User: A phenylalanine on a helix stands out at this site on a bacterial mannose-6-phosphate isomerase-like protein of the cupin superfamily. How does my 89-residue minibinder meet it?

Target: MAEPAAPPLARDHDGGERLVFWGTTIVVRASADTTAGAFTLFEEQTPILDTSRHVHRDVDEMYYVIEGDHVFVCGDREFTVGPGGTLFLPRGIPHSHRRVVPRTGRLLCMTSPAGFEGFFRILAEASGSGGSFDEAYRRASREHGVTWLGPDD

Starting binder: MKKRERLVLDLKAVIEEMTGEPPEVDEEKYKKFVKAMMEKQKKIGSSDLSPEDREELKKILMEDFNLSEKDADLVLDIMGVAIFMAVFR

Advisor: That is target F133, met by the binder's fourth helix and a loop, while its first helix lies near target R99. All structures and binding changes here are computed, not measured. Each round builds on the incumbent, the best design so far, and is compared with it.

User: What about L to G at position 9 and A to M at position 13? Both original residues rest against target P102.

Advisor: Predicted affinity decreases. G9 makes no lasting contact, and M13 meets target R103 instead. Losing nonpolar cover on the proline may be the cost.

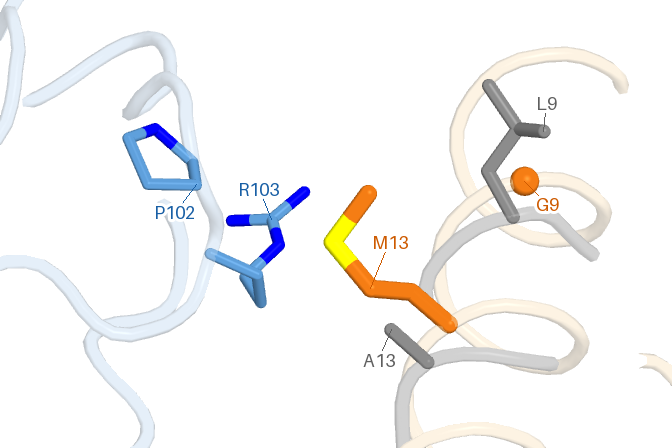
L to G at position 9 and A to M at position 13, old side chains gray and new orange, with target P102 and R103 in blue. Throughout, dashed lines are the polar contacts of just the one model drawn; a bond that most other predictions lack is treated as absent in the text.

User: Take I to F at position 78, A to N at 82 and V to L at 87. I78 touches target G23 and I48, A82 touches target I48, and V87 grazes target P151.

Advisor: The modelled interface deteriorates. F78 reaches target G23, P47 and L49, N82 meets target L49, and L87 is free. The binder loop loses its packing against target F133, which perhaps outweighs the gains.

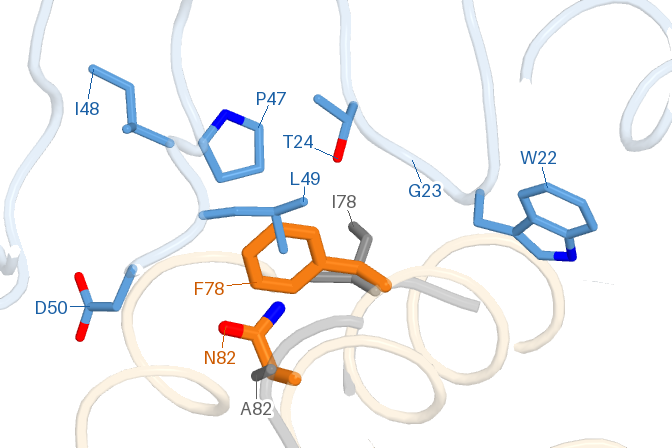
I to F at position 78 and A to N at 82, near target G23, I48 and L49.

User: And I to M at position 78, M to N at 85 and A to Y at 86? I78 meets target G23 and I48, M85 meets target T51, Y137 and W148, and A86 skims target P151.

Advisor: Predicted binding is greatly reduced. M78 keeps only target G23, N85 touches target S52, and Y86 finds no steady partner. A short polar residue probably suits the aromatic patch poorly, though its effect is not isolated.

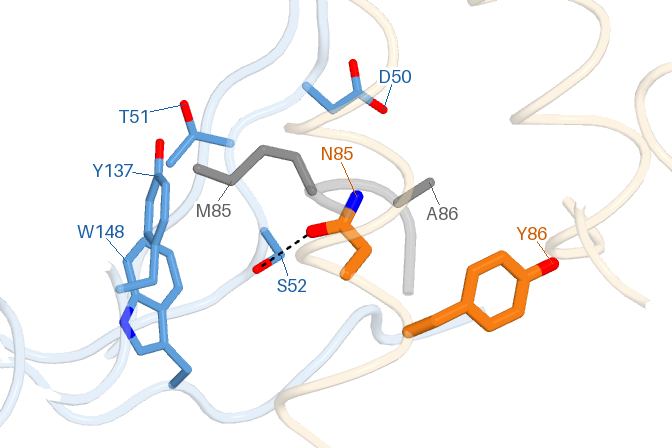
M to N at position 85 and A to Y at 86, near target S52, Y137 and W148.

User: How about A to P at position 13, E to K at 17 and V to A at 87? A13 contacts target P102, while E17 and V87 brush target P47 and P151, respectively.

Advisor: This is predicted to be strongly deleterious. The binder cannot be placed reliably, possibly because proline distorts its first helix.

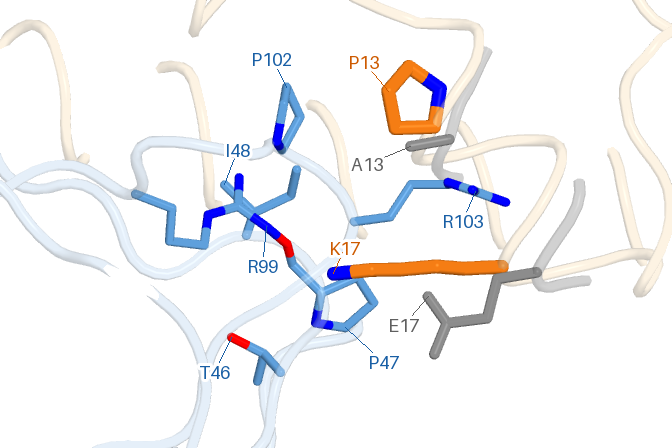
A to P at position 13 and E to K at 17, overlaid on the earlier pose near target P47 and P102.

User: Consider R to E at position 6, E to Q at 16 and D to Y at 77. R6 forms a salt bridge with target D50 and hydrogen-bonds to target R99's backbone. E16 grazes target R103, and D77 leans on target W22.

Advisor: Predicted affinity decreases sharply, and the binding geometry becomes uncertain. Facing target D50 with another negative charge plausibly contributes.

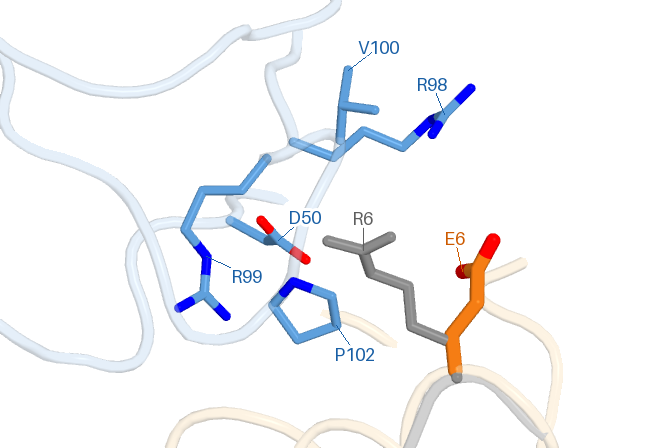
R to E at position 6, near target D50, R98 and R99.

User: What of E to K at position 17 and M to R at 85? E17 skims target P47, and M85 lies against target T51, Y137 and W148.

Advisor: Predicted binding is reduced. K17 brushes target I48, while R85 touches target S52 and hydrogen-bonds to target D50's backbone. That polar contact may not repay leaving the aromatic rings.

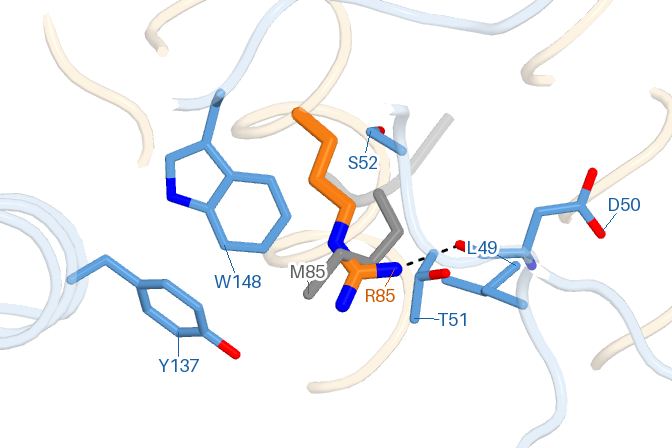
M to R at position 85, near target D50, Y137 and W148.

User: Next are D to G at position 10, I to Q at 78 and R to Q at 89. D10 touches target I48 and pairs with target R99, close to the target's acidic D50. I78 meets target G23 and I48, and R89 lightly contacts the area around target W148.

Advisor: The set is predicted to be deleterious. G10 grazes target L49, Q78 hydrogen-bonds to target G23's backbone, and Q89 meets target G150. Lost nonpolar packing or glycine's flexibility could be responsible.

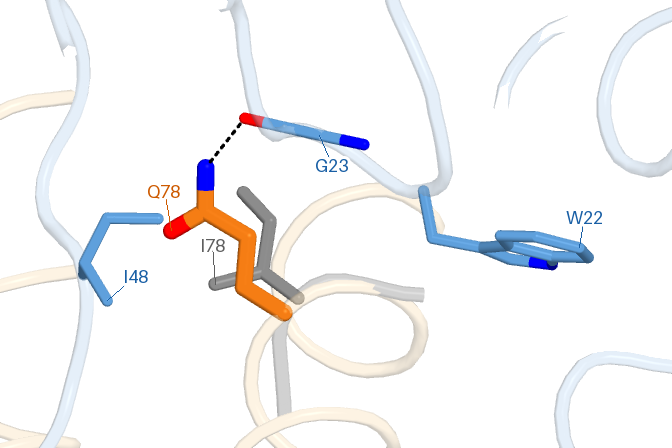
I to Q at position 78, near target W22, G23 and I48.

User: And D to S at position 48 with D to T at 77? D48 hydrogen-bonds to target S132 and the backbone of target F133 and D134. D77 touches target W22.

Advisor: The modelled interface deteriorates severely, leaving no dependable placement. Both attachment points may be disturbed. The starting design remains the incumbent.

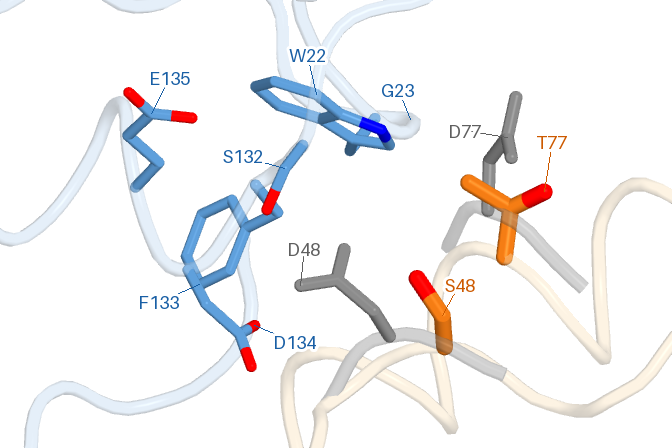
D to S at position 48 and D to T at 77, near target W22, S132 and F133.

User: What about D to T at position 10, D to R at 48 and F to Y at 84? D10 sits by target I48, D50 and R99, D48 holds target S132 through D134, and F84 meets target F133 and Y137.

Advisor: Predicted affinity increases, and all three replacements enter the incumbent. T10 grazes target I48, R48 hydrogen-bonds to the backbone of target G130 and G131, and Y84 lies against target F133 and D134. Removing negative charge near target D50 and D134 may help, as may arginine's reach, but no single replacement can be credited.

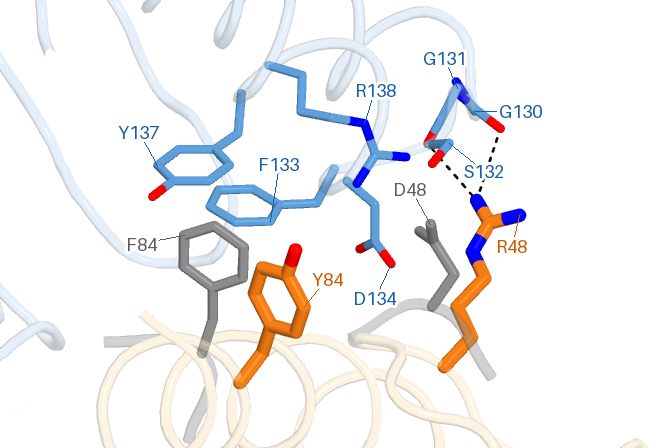
D to R at position 48 and F to Y at 84, near target G130, G131, F133 and D134.

User: Then K to I at position 3, T to Q at 10 and R to D at 48? K3 brushes target P151, T10 brushes target I48, and R48 bonds to those target glycines.

Advisor: Predicted binding is reduced. I3 is free, Q10 skims target P47, I48 and R99, and D48 only grazes target S132. The missing backbone hydrogen bonds are a likely cause.

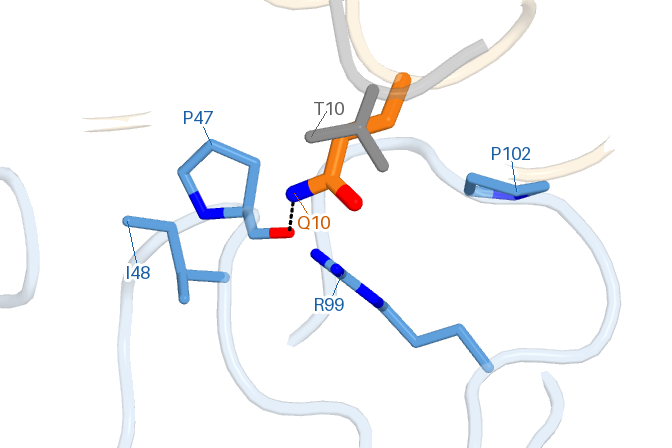
T to Q at position 10, near target P47, I48 and R99.

User: How about A to S at position 13 and M to L at 85? A13 now skims target P102 and R103, and M85 touches target F133, Y137 and W148.

Advisor: The pair is predicted to be beneficial and is carried forward. S13 hydrogen-bonds to target R99, and L85 keeps target F133 and Y137. Binder E17, D77 and I78 gain contact with target T46, W22 and P47, respectively. Adding a polar bond while retaining nonpolar packing may seat both helices better.

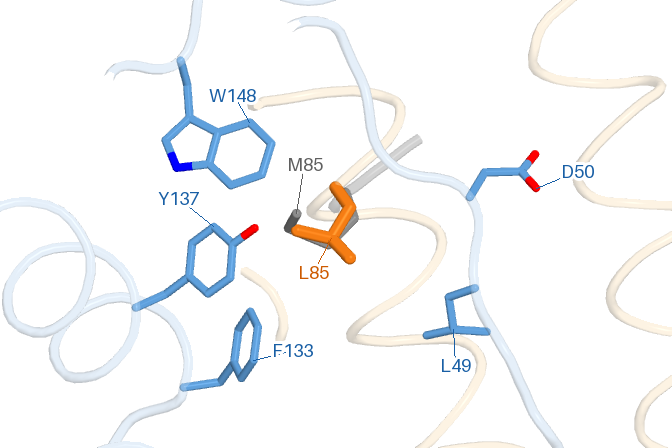
M to L at position 85, near target F133, Y137 and W148.

User: Take E to H at position 17, E to R at 63 and D to A at 71. E17 touches target T46 and T104 and forms a salt bridge with target R99. The others have no steady target partner.

Advisor: The modelled interface deteriorates. H17 retains only target T46, while R63 and A71 stay unengaged. Mostly neutral histidine probably cannot replace the charge pairing.

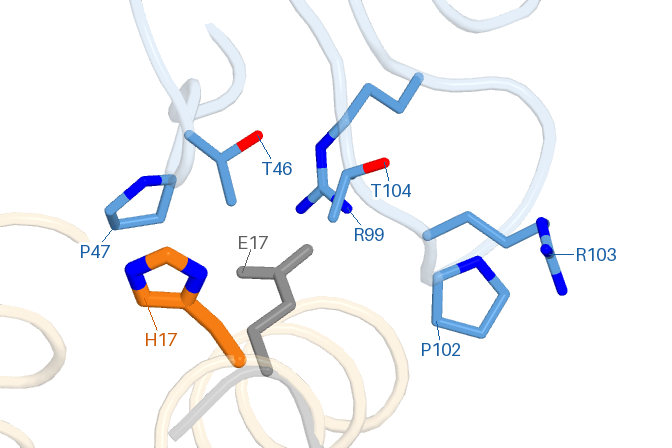
E to H at position 17, near target T46, R99 and T104.

User: What if E to H at position 17, beside target R99, accompanies R to V at position 4, off the interface?

Advisor: Predicted affinity decreases. Neither new residue holds a contact, and binder S13 loses its bond to target R99, suggesting that glutamate helps organize this patch.

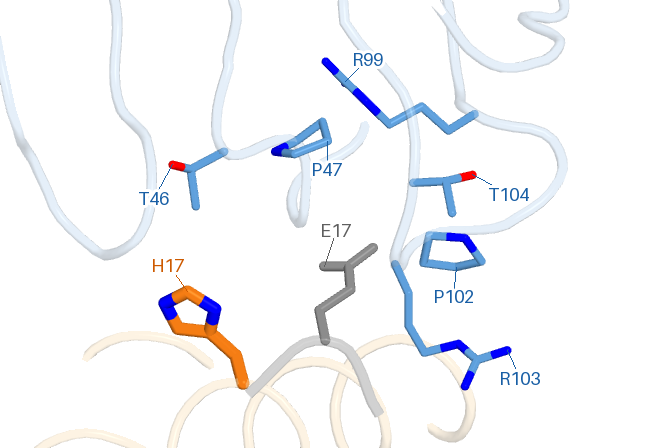
E to H at position 17, with target T46, P47 and R99.

User: And that same replacement with K to A at position 40, which also lacks a steady contact?

Advisor: Again it is predicted to be deleterious. A40 stays free, and H17 keeps target T46 and T104, which points to the lost salt bridge as the likely cost.

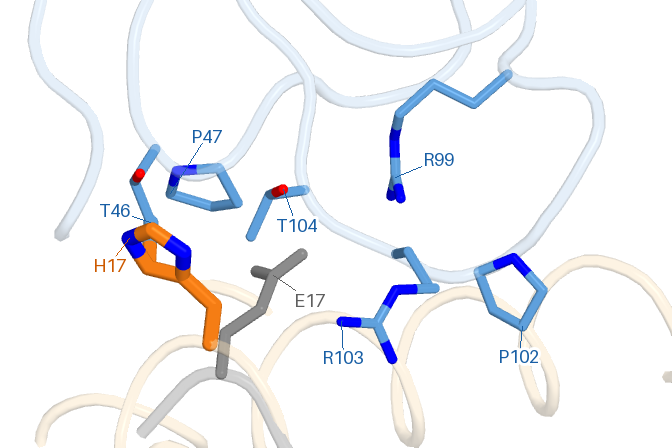
E to H at position 17, beside target T46, R99 and T104.

User: Consider E to L at position 17, R to W at 48 and V to P at 81. E17 pairs with target R99, R48 bonds to target G130 and G131, and V81 nestles among target W22, L49 and F133.

Advisor: Predicted binding is drastically reduced, with no trustworthy arrangement. Removing polar partners and putting proline in a helix could each contribute.

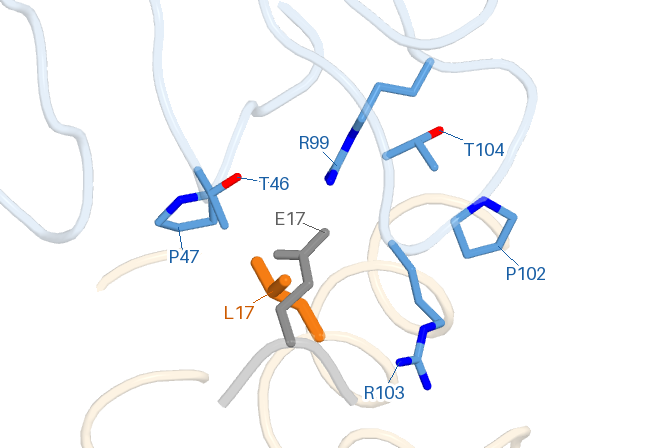
E to L at position 17, near target T46, R99 and T104.

User: What about K to S at position 2, E to H at 17 and Y to F at 84? K2 is free, E17 pairs with target R99, and Y84 meets target F133 and D134.

Advisor: Predicted affinity decreases steeply. S2 and H17 hold no contacts, and binder S13 releases target R99. F84 still touches target F133 and D134 and adds target Y137, so the contacts do not fully explain so large a drop.

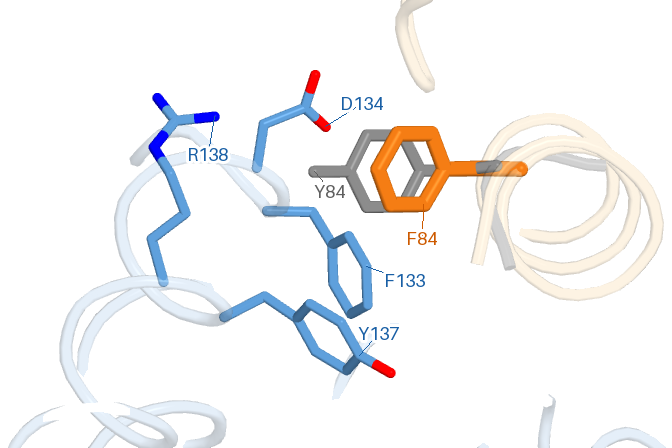
Y to F at position 84, near target F133, D134 and Y137.

User: And V to L at position 81, Y to R at 84 and R to T at 89? V81 meets target W22, L49 and F133, Y84 meets target F133 and D134, and R89 lies along target Y137, R138 and W148.

Advisor: The modelled interface deteriorates greatly, and new contacts cannot be assigned. These changes in size and charge may disrupt packing across the aromatic surface.

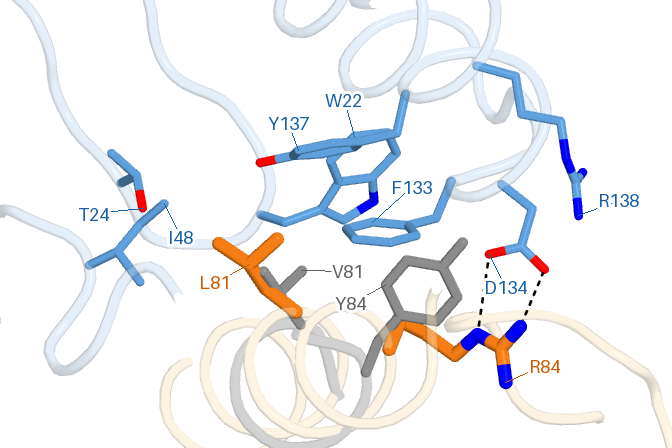
V to L at position 81 and Y to R at 84, near target W22, F133 and Y137.

User: How about E to H at position 17 with F to L at 88? E17 contacts target T46, R99 and T104, and F88 grazes target P151.

Advisor: Predicted binding is reduced. H17 keeps only target T46, and L88 has no lasting contact. The absent salt bridge again seems the likeliest reason.

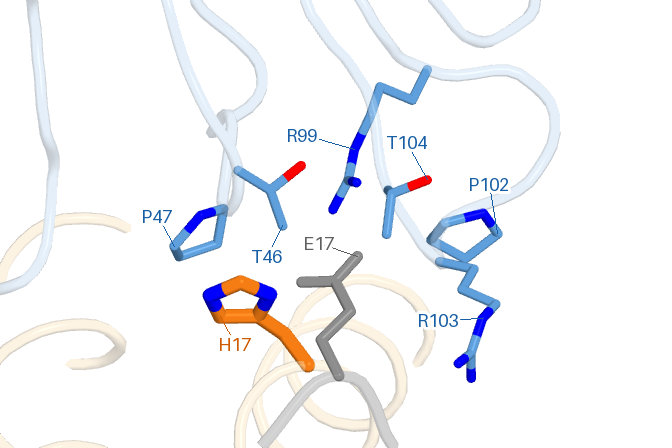
E to H at position 17, with target T46, R99 and P102.

User: Which design is best overall, and what does this target want?

Advisor: The incumbent from round 11 is best, carrying T10, S13, R48, Y84 and L85. Its predicted binding is greatly improved over the start, and its interface is modelled with confidence.

Final binder: MKKRERLVLTLKSVIEEMTGEPPEVDEEKYKKFVKAMMEKQKKIGSSRLSPEDREELKKILMEDFNLSEKDADLVLDIMGVAIYLAVFR

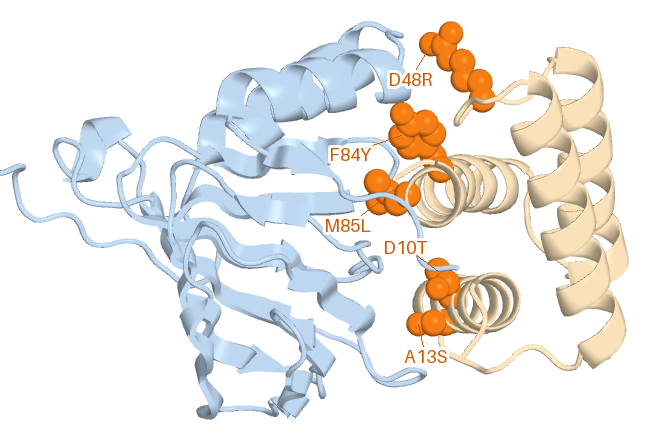
The whole final complex, target pale blue and binder pale orange, with side chains that differ from the start as orange spheres.

On the binder's first helix, the predictions favor complementary polar groups: arginine at 6 for target D50, and serine at 13 with glutamate at 17 for target R99. In the loop, they favor arginine at 48 reaching the target's glycine backbone, alongside serines at 46 and 47 that hydrogen-bond to target D134.

On the fourth helix, they favor aliphatic side chains at 78, 81, 82 and 85 and tyrosine at 84, together covering target W22, P47, L49, F133 and Y137. Binder R89 extends that cover to target W148.

The predictions disfavor proline in the contacting helices, charge reversal at 6, loss of the acid at 17, and polar or charged replacements at 78, 82 or 85. Because every round combines replacements, these individual preferences remain inferences, with glutamate at 17 the most repeatedly supported.